# Nanobody substitutions against a Shewanella DUF3224 domain-containing protein

Target sequence: MSDNNIYKGRFQITSWDENTYATMPGGSKQTHAKITQQYDGAVTGDANVNYLMTYLSDDHALFVGFEVINITIGQLNGTLTLQHNGEYQNHIASSNFTVVVDSGTGDFKGSTGQGCFKTADNGQANYALSLSIATT

Starting nanobody, numbered sequentially along the chain: QVQLQESGGGLVQPGGSLRLSCAASGSTVSKYMFGWYRQPPGKQREWVATINRRDRTYYADSVKGRFAISRDNAKNTVYLQMNDLKPEDTAVYYCNAFRRRQYSWGQGTQVTVSS

Here is the predicted structure of the unmutated complex.
Amino acid sequence: MSDNNIYKGRFQITSWDENTYATMPGGSKQTHAKITQQYDGAVTGDANVNYLMTYLSDDHALFVGFEVINITIGQLNGTLTLQHNGEYQNHIASSNFTVVVDSGTGDFKGSTGQGCFKTADNGQANYALSLSIATT
Amino acid sequence: QVQLQESGGGLVQPGGSLRLSCAASGSTVSKYMFGWYRQPPGKQREWVATINRRDRTYYADSVKGRFAISRDNAKNTVYLQMNDLKPEDTAVYYCNAFRRRQYSWGQGTQVTVSS
């Protein structure tokens, strides 16, 4: 735990394509959100995200899903898969996520970690990623 | 609530250019992140380009270097300049405004690239 490096920055959502697959009595719904996003700063890369969303109201949803990030840190390159557990409420999205064990590729093979994000601006979020990079 | 209307589509030969416009009403474009999406015949809608609130731009790999998204706050309009058009760019093009996890879509404009 204390051996992890912490990387902070922002990501920008670049696309959002969301489809309703179930409508509940009272107007709540469940959707699949297909998202792309880009990371800037000390962590850079492009990600594909798939969330299952359950909307309790227009301003309140819970979501779970997976993000696959093509990630660069310094000279290290590879991919990671992140498992998200999050909430959208009052225009703020936030998530706690973990690195899926054995999902890392390239320079991130064997990596573990966890992190979070929270909305910073429209279409942007601040993240913190605590990562143990096994190859370094 | 912002409302969006695309225009500027049409028939063009390969290598040609078109400029699509997305006119906004009911709100100002400066409040939103905007995107262009397209739906090729018989395929699912795919992302093309995005401009964020600070005018940073992002492009799908298939259009990088050929397409440019821009915003004109005075005209309350977002544009997609499409150069060096190819048959695979044939699609209905949609603009989209994103704010607070909610998306507003236009009705679409047809672009056909054919020799």
């Amino acid at each position: 735990m204390s051996d992890n490096n912490i990387y902070k920055g922002r990501f920008q959502i670049t696309s959002w394509d969301e489809n309703t697959y179930a409508t509940m009595p009272g107007g709540s719904k469940q959707t699949h959100a297909k998202i792309t996003q880009q990371y800037d700063g000390a962590v850079t890369g492009d990600a594909n995200v798939n969330y299952l969303m359950t909307y309790l109201s227009d301003d309140h949803a819970l979501f779970v899903g997976f993000e696959v990030i093509n990630i660069t840190i310094g000279q290290l390159n590879g991919t990671l898969t992140l498992q998200h557990n999050g909430e959208y409420q009052n225009h703020i999205a936030s998530s706690n996520f973990t690195v899926v064990v054995d999902s890392g590729t390239g320079d991130f093979k064997g990596s573990t970690g966890q992190g979070c994000f929270k909305t910073a601006d429209n279409g942007q979020a601040n993240y913190a990623l605590s990562l143990s990079i096994a190859t370094t | 609530q912002v409302q969006l209307q695309e225009s500027g589509g049409g028939l063009v030969q390969p290598g040609g250019s078109l400029r699509l416009s997305c006119a906004a009403s009911g709100s100002t474009v400066s409040k939103y992140m905007f995107g262009w999406y397209r739906q090729p015949p018989g395929k699912q809608r795919e992302w093309v380009a995005t401009i964020n609130r600070r005018d940073r731009t992002y492009y799908a790999d298939s259009v990088k270097g050929r397409f440019a998204i821009s915003r004109d706050n005075a005209k309350n309009t977002v544009y997609l300049q499409m150069n060096d058009l190819k048959p695979e760019d044939t699609a209905v093009y949609y603009c989209n405004a994103f704010r607070r996890r909610q998306y507003s879509w236009g009705q679409g404009t047809q672009v056909t690239v054919s020799s």

All structures and binding effects here are computed, and none is measured.

## The binder's CDR loops

Q: The starting design is the first reference. Its Met33 grazes target Gln12, Ile13, Asn122 and Gly123, and its Arg99 grazes Asn122. Would an M33F/R99L candidate be predicted to lose grip?

A: Yes, badly. No reliable binding position emerges, so the contacts cannot show which substitution is responsible.

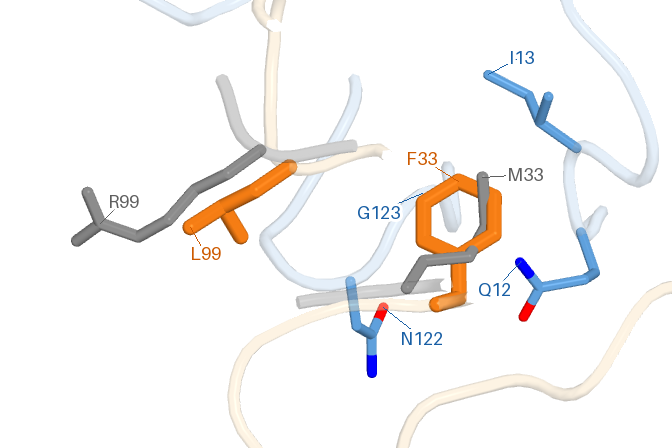
M33F and R99L near target Gln12, Ile13, Asn122 and Gly123, with old side chains gray, new ones orange and target residues blue. Each close-up shows one of several predicted models, with close polar atoms joined by dashes; the text goes by what most predictions agree on, which may be fewer bonds.

Q: Besides Met33's light contacts, binder Arg53 forms a salt bridge with target Asp121, and Tyr103 rests on Trp16. Binder Arg100 lies against His91, its backbone hydrogen-bonded to Tyr88 and Asn122. Will M33L, R53T, R100Y and Y103H strengthen predicted engagement?

A: Yes, and this becomes the reference. Leu33 and His103 keep their predecessors' contacts, Thr53 hydrogen-bonds to Asp121, and binder Asn52 settles against Gln12. Tyr100 retains His91 and the Tyr88 bond. Its ring may suit His91, but credit cannot be divided.

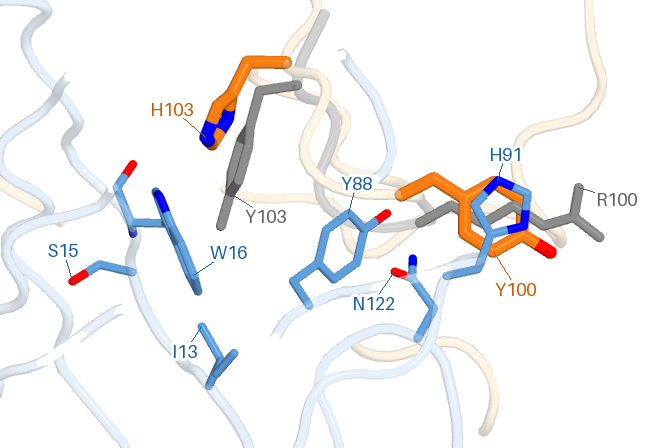
R100Y and Y103H near target Trp16, Tyr88, His91 and Asn122.

Q: Binder Leu33 skims the target around Ile13, and Arg56 pairs with target Asp40. What is the computed net effect of L33P and R56Y?

A: A large loss, with no dependable placement. Proline may distort CDR1, and tyrosine cannot form the salt bridge; either could matter.

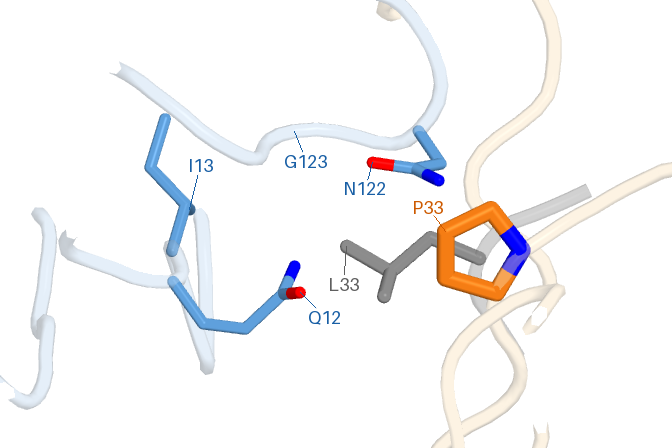
L33P near target Gln12, Ile13, Asn122 and Gly123.

## Around the target's Thr14 strand

Q: Binder Thr50 touches target Thr14 and hydrogen-bonds to its backbone, while Tyr58 covers Gln12, Thr14 and Gln38. Binder Tyr100 meets His91 and Tyr88, and Arg101 lies against Trp16 and Tyr88. Would T50R, Y58N, Y100T and R101W loosen the modelled grip?

A: Yes, greatly, and the binder's position becomes uncertain. A long arginine might crowd Thr14, but with so much changed, no substitution can be judged individually.

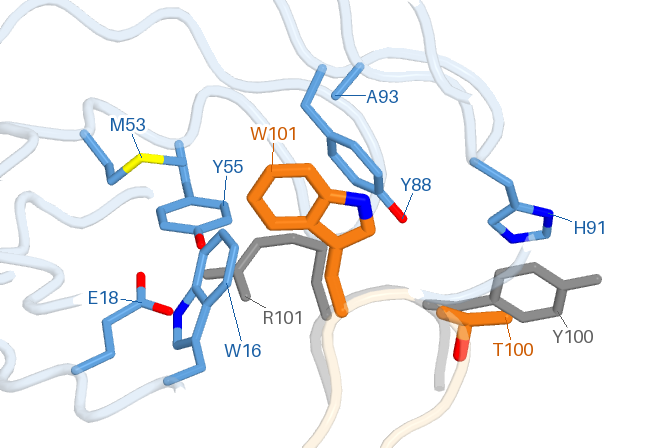
R101W and Y100T laid onto the reference pose, near target Trp16, Met53, Tyr88 and His91.

Q: T50S alone removes a methyl group from the binder threonine that sits against target Thr14. Is the candidate expected to engage more strongly?

A: No, less strongly. Ser50 keeps the backbone hydrogen bond but loses the packing, suggesting that the methyl fills useful space. Elsewhere, binder Leu33 closes on Ile13 and Thr53 loses its bond to Asp121.

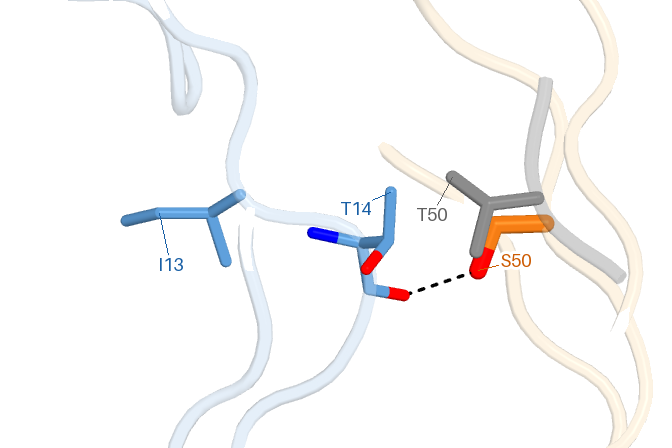
T50S near target Ile13 and Thr14.

## CDR3 beside the target's Asn122 loop

Q: Binder Phe98 leans on target Trp16, and its backbone hydrogen-bonds to Asn122. What does F98M do to predicted binding overall?

A: It gives a net gain and a new reference. Met98 keeps both interactions, binder Tyr100 switches its backbone bond from Tyr88 to Asn122, and Thr53 loses its Asp121 bond. Flexible methionine may fit more easily than a rigid ring, though the contacts show no clear cause.

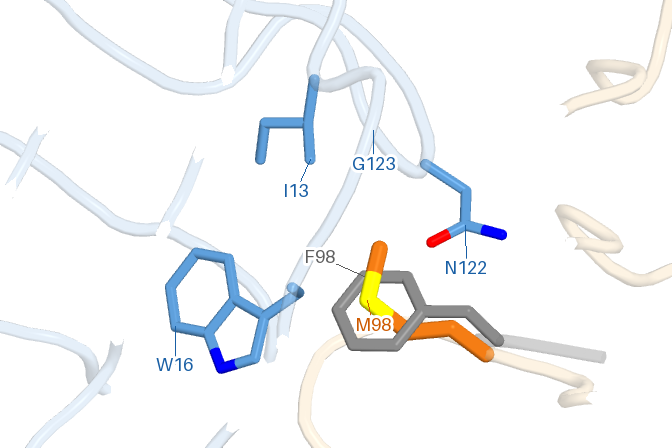
F98M near target Ile13, Trp16, Asn122 and Gly123.

Q: Binder Leu33 brushes target Gln12, Ile13 and Asn122, while Tyr100 touches His91 and bonds to Asn122. Would L33V with Y100V weaken the predicted hold?

A: Yes, sharply. Val33 presses against Asn122, and Val100 keeps His91 while its backbone bonds to Tyr88. However, binder Met98 loses both Trp16 and its Asn122 bond, and Arg54 loses a salt bridge with Asp121. The shorter, branched side chains may unsettle their neighbours.

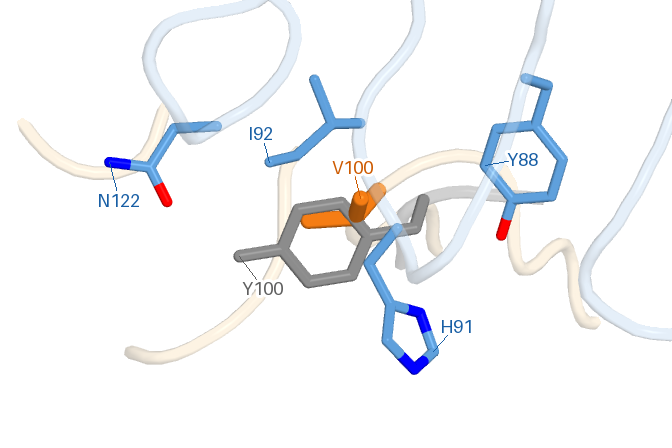
Y100V near target Tyr88, His91, Ile92 and Asn122.

Q: Binder Arg99 only grazes target Asn122, next to Tyr100's contacts with His91 and Asn122. Will R99G and Y100S make modelled engagement stronger?

A: No, far weaker, and the binder shifts. Gly99 just reaches His91, while Ser100 has no lasting contact. Binder Leu33 gains Asn122 and Gly123, and Arg45 bonds to Asn19, but the Asn52 bond to Gln12, the Tyr58 contact with Gln38 and the Met98 bond to Asn122 disappear. Such small residues may leave CDR3 too loose.

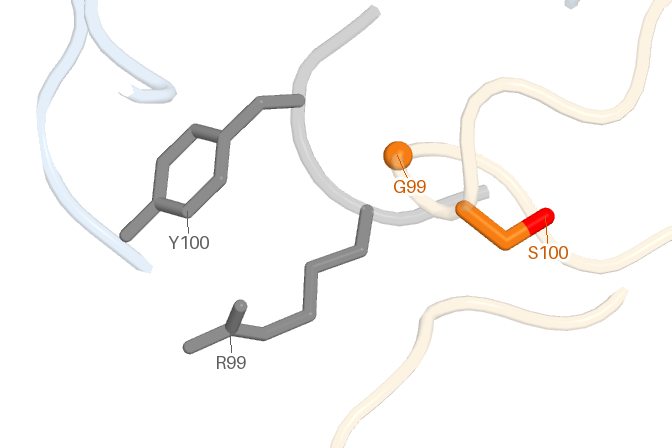
Y100S and R99G, with the old binder laid onto the new pose and no target residue close enough to draw.

## The CDR2 and CDR3 contact patches

Q: Binder Tyr32 skims target Asn122, and Thr53 skims Asp121 and Asn122. Binder Tyr58 covers Gln12, Thr14 and Gln38, and Tyr100 meets His91 and Asn122. What is the predicted net effect of Y32F, T53V, Y58F and Y100F, each removing a hydroxyl?

A: A net loss. The side chains keep their partners, Phe100's backbone bonds to Tyr88 instead of Asn122, and binder His103 gains a hydrogen bond to Trp16. Hydroxyls may suit these polar surroundings, but the contacts explain little.

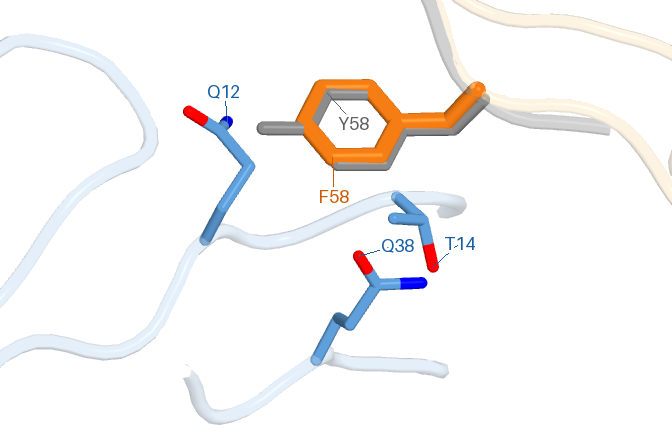
Y58F near target Gln12, Thr14 and Gln38.

Q: Binder Tyr58 lies over target Thr14 and its neighbours, Tyr100 against His91, Arg101 against Trp16 and Tyr88, and His103 against Trp16. Would Y58S, Y100R, R101K and H103V be expected to cost grip?

A: Yes, a great deal, leaving no trustworthy arrangement. Removing rings from several patches at once probably sacrifices too much contact surface.

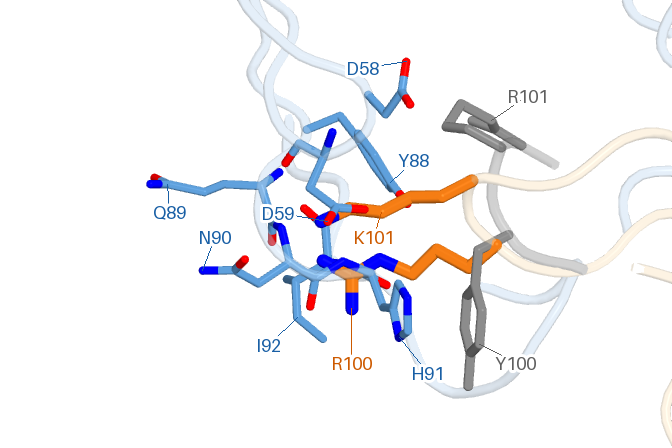
R101K and Y100R laid onto the reference pose, near target Asp58, Asp59, Tyr88 and His91.

Q: Binder Arg56 pairs with target Asp40, Arg99 brushes Asn122, Tyr100 meets His91 and Asn122, and Arg101 touches Trp16 and Tyr88. Will R56V, R99G, Y100K and R101K improve computed engagement?

A: No, it falls steeply. Val56 and Gly99 make no stable contacts. Lys100 keeps His91 and bonds to Tyr88 through its backbone, while Lys101 leaves Trp16 and Tyr88 for His91. Binder Thr53 gains an Asn122 bond as Met98 loses one and meets Ile13. Giving up the salt bridge and the aromatic contacts plausibly outweighs these additions.

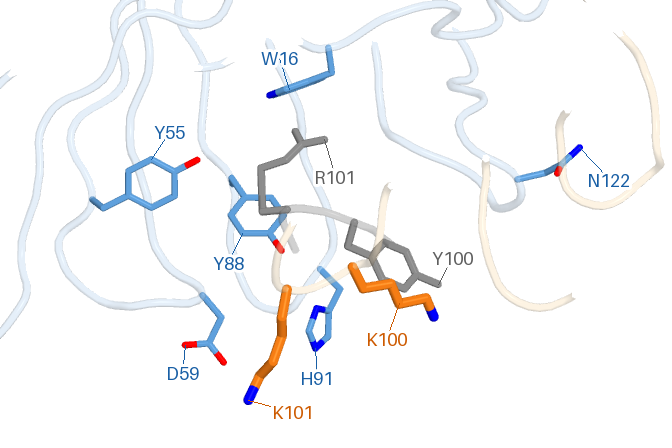
Y100K and R101K near target Trp16, Tyr88, His91 and Asn122.

Q: Binder Tyr58 spans target Gln12, Thr14 and Gln38, and Arg101 reaches Trp16 and Tyr88. Where do Y58R and R101T leave predicted binding?

A: At a heavy net loss, without a credible docking position. Arginine may replace the flat ring poorly, and threonine may be too short to reach the target's aromatic residues.

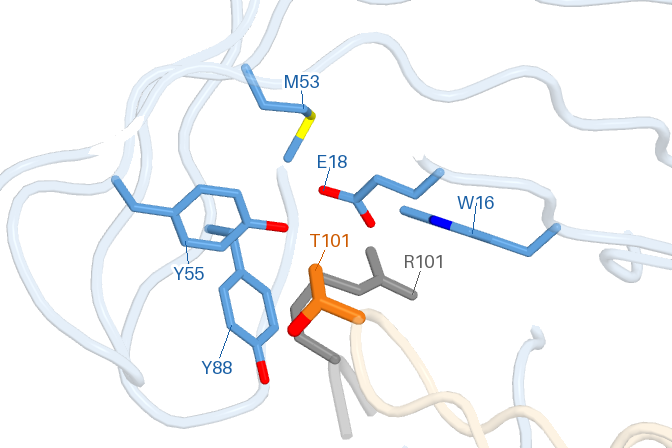
R101T near target Trp16, Met53, Tyr55 and Tyr88.

## Around the target's Ile13, Trp16 and His91

Q: Binder Tyr100 rests against target His91, with a backbone bond to Asn122. Would Y100L alone reduce the predicted grip?

A: Yes, by a wide margin. Leu100 still touches His91, and its backbone bonds to Tyr88 instead. That modest change hardly explains the size of the loss, but this isolated substitution suggests that tyrosine's flat, polar ring offers something a greasy side chain does not.

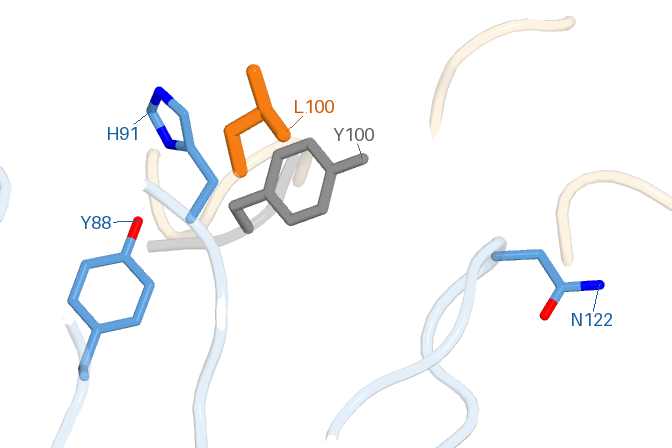
Y100L near target Tyr88, His91 and Asn122.

Q: Binder Val29 has no persistent target contact, and Arg101 lies against target Trp16 and Tyr88. Will V29I and R101W let the modelled binder engage more strongly?

A: Yes, and the candidate becomes the reference. Ile29 stays out of contact, while Trp101 nestles among target Ile13, Trp16, Met53, Phe63, Tyr88, Ala93, Phe117 and Thr119. Binder Tyr37 gains packing with Trp16, and Asn52 and Thr53 engage Asn122, although the Met98 and Tyr100 bonds to Asn122 and the Arg54 salt bridge go.

Burying a large ring in this hydrophobic pocket is the likeliest explanation, though V29I is not separated from it. The earlier loss with R101W may therefore reflect the substitutions that accompanied it.

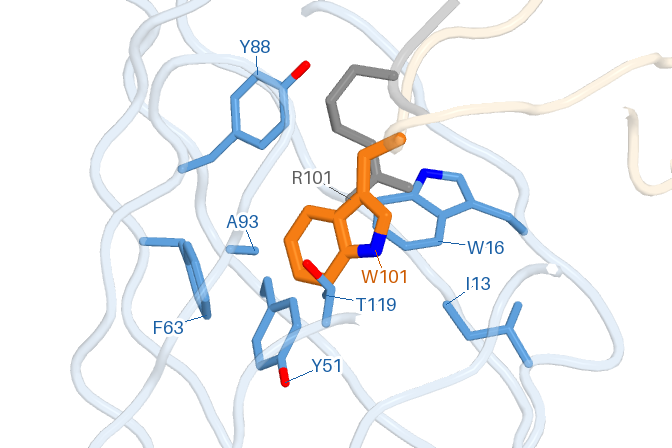
R101W near target Ile13, Trp16, Tyr51, Phe63, Tyr88, Ala93 and Thr119.

Q: Binder Leu33 lightly touches target Gln12, Ile13, Asn122 and Gly123. What net effect is computed for L33F?

A: A net loss. Phe33 presses on Ile13 and Thr14, and binder Gln102 meets Asp58. However, binder Asn52 loses its contact with Asn122, Thr53 its backbone bond to Asn122, and Met98 its contact with Ile13. The bulkier ring seems to gain contacts at its neighbours' expense.

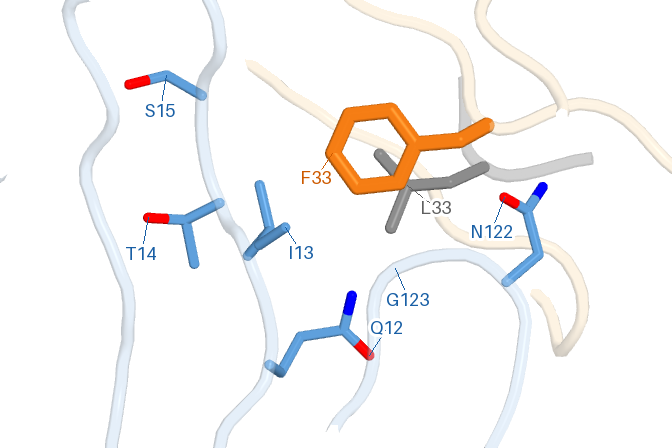
L33F near target Gln12, Ile13, Thr14 and Asn122.

## What the target wants from a binder

The best design carries V29I, M33L, R53T, F98M, R100Y, R101W and Y103H. Its interface is modelled with confidence, and it is predicted to bind far better than the start.

Final sequence: QVQLQESGGGLVQPGGSLRLSCAASGSTISKYLFGWYRQPPGKQREWVATINTRDRTYYADSVKGRFAISRDNAKNTVYLQMNDLKPEDTAVYYCNAMRYWQHSWGQGTQVTVSS

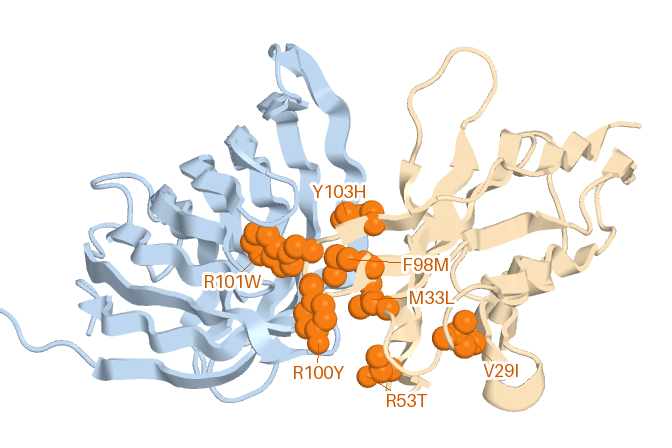
The final complex, with the target pale blue, the binder pale orange and side chains that differ from the start as orange spheres.

In the binder's CDR3, the predictions favor a large aromatic residue at 101 to fill the pocket around target Trp16, Phe63 and Tyr88. They favor tyrosine at 100 against His91, and flexible, hydrophobic methionine at 98 against Ile13 and Trp16. Binder Gln102 adds hydrogen bonds to Asp58 and Tyr88, and His103 adds one to Trp16.

Along the target strand from Gln12 to Asp17, the favored design keeps its original side chains. Binder Tyr37, Trp47 and Thr50 combine packing with hydrogen bonds to the target backbone, Tyr58 covers Gln12, Thr14 and Gln38, and Arg45 pairs with Asp17. The binder's small, polar Asn52 and Thr53 hold Asn122.

The predictions argue against leucine at binder position 100, serine at 50 and phenylalanine at 33, each tested alone. Less certainly, since other substitutions came along, they discourage proline or valine at 33, replacing Arg99 and removing the ring at 58. They favor filling the pocket while preserving the contacts around it.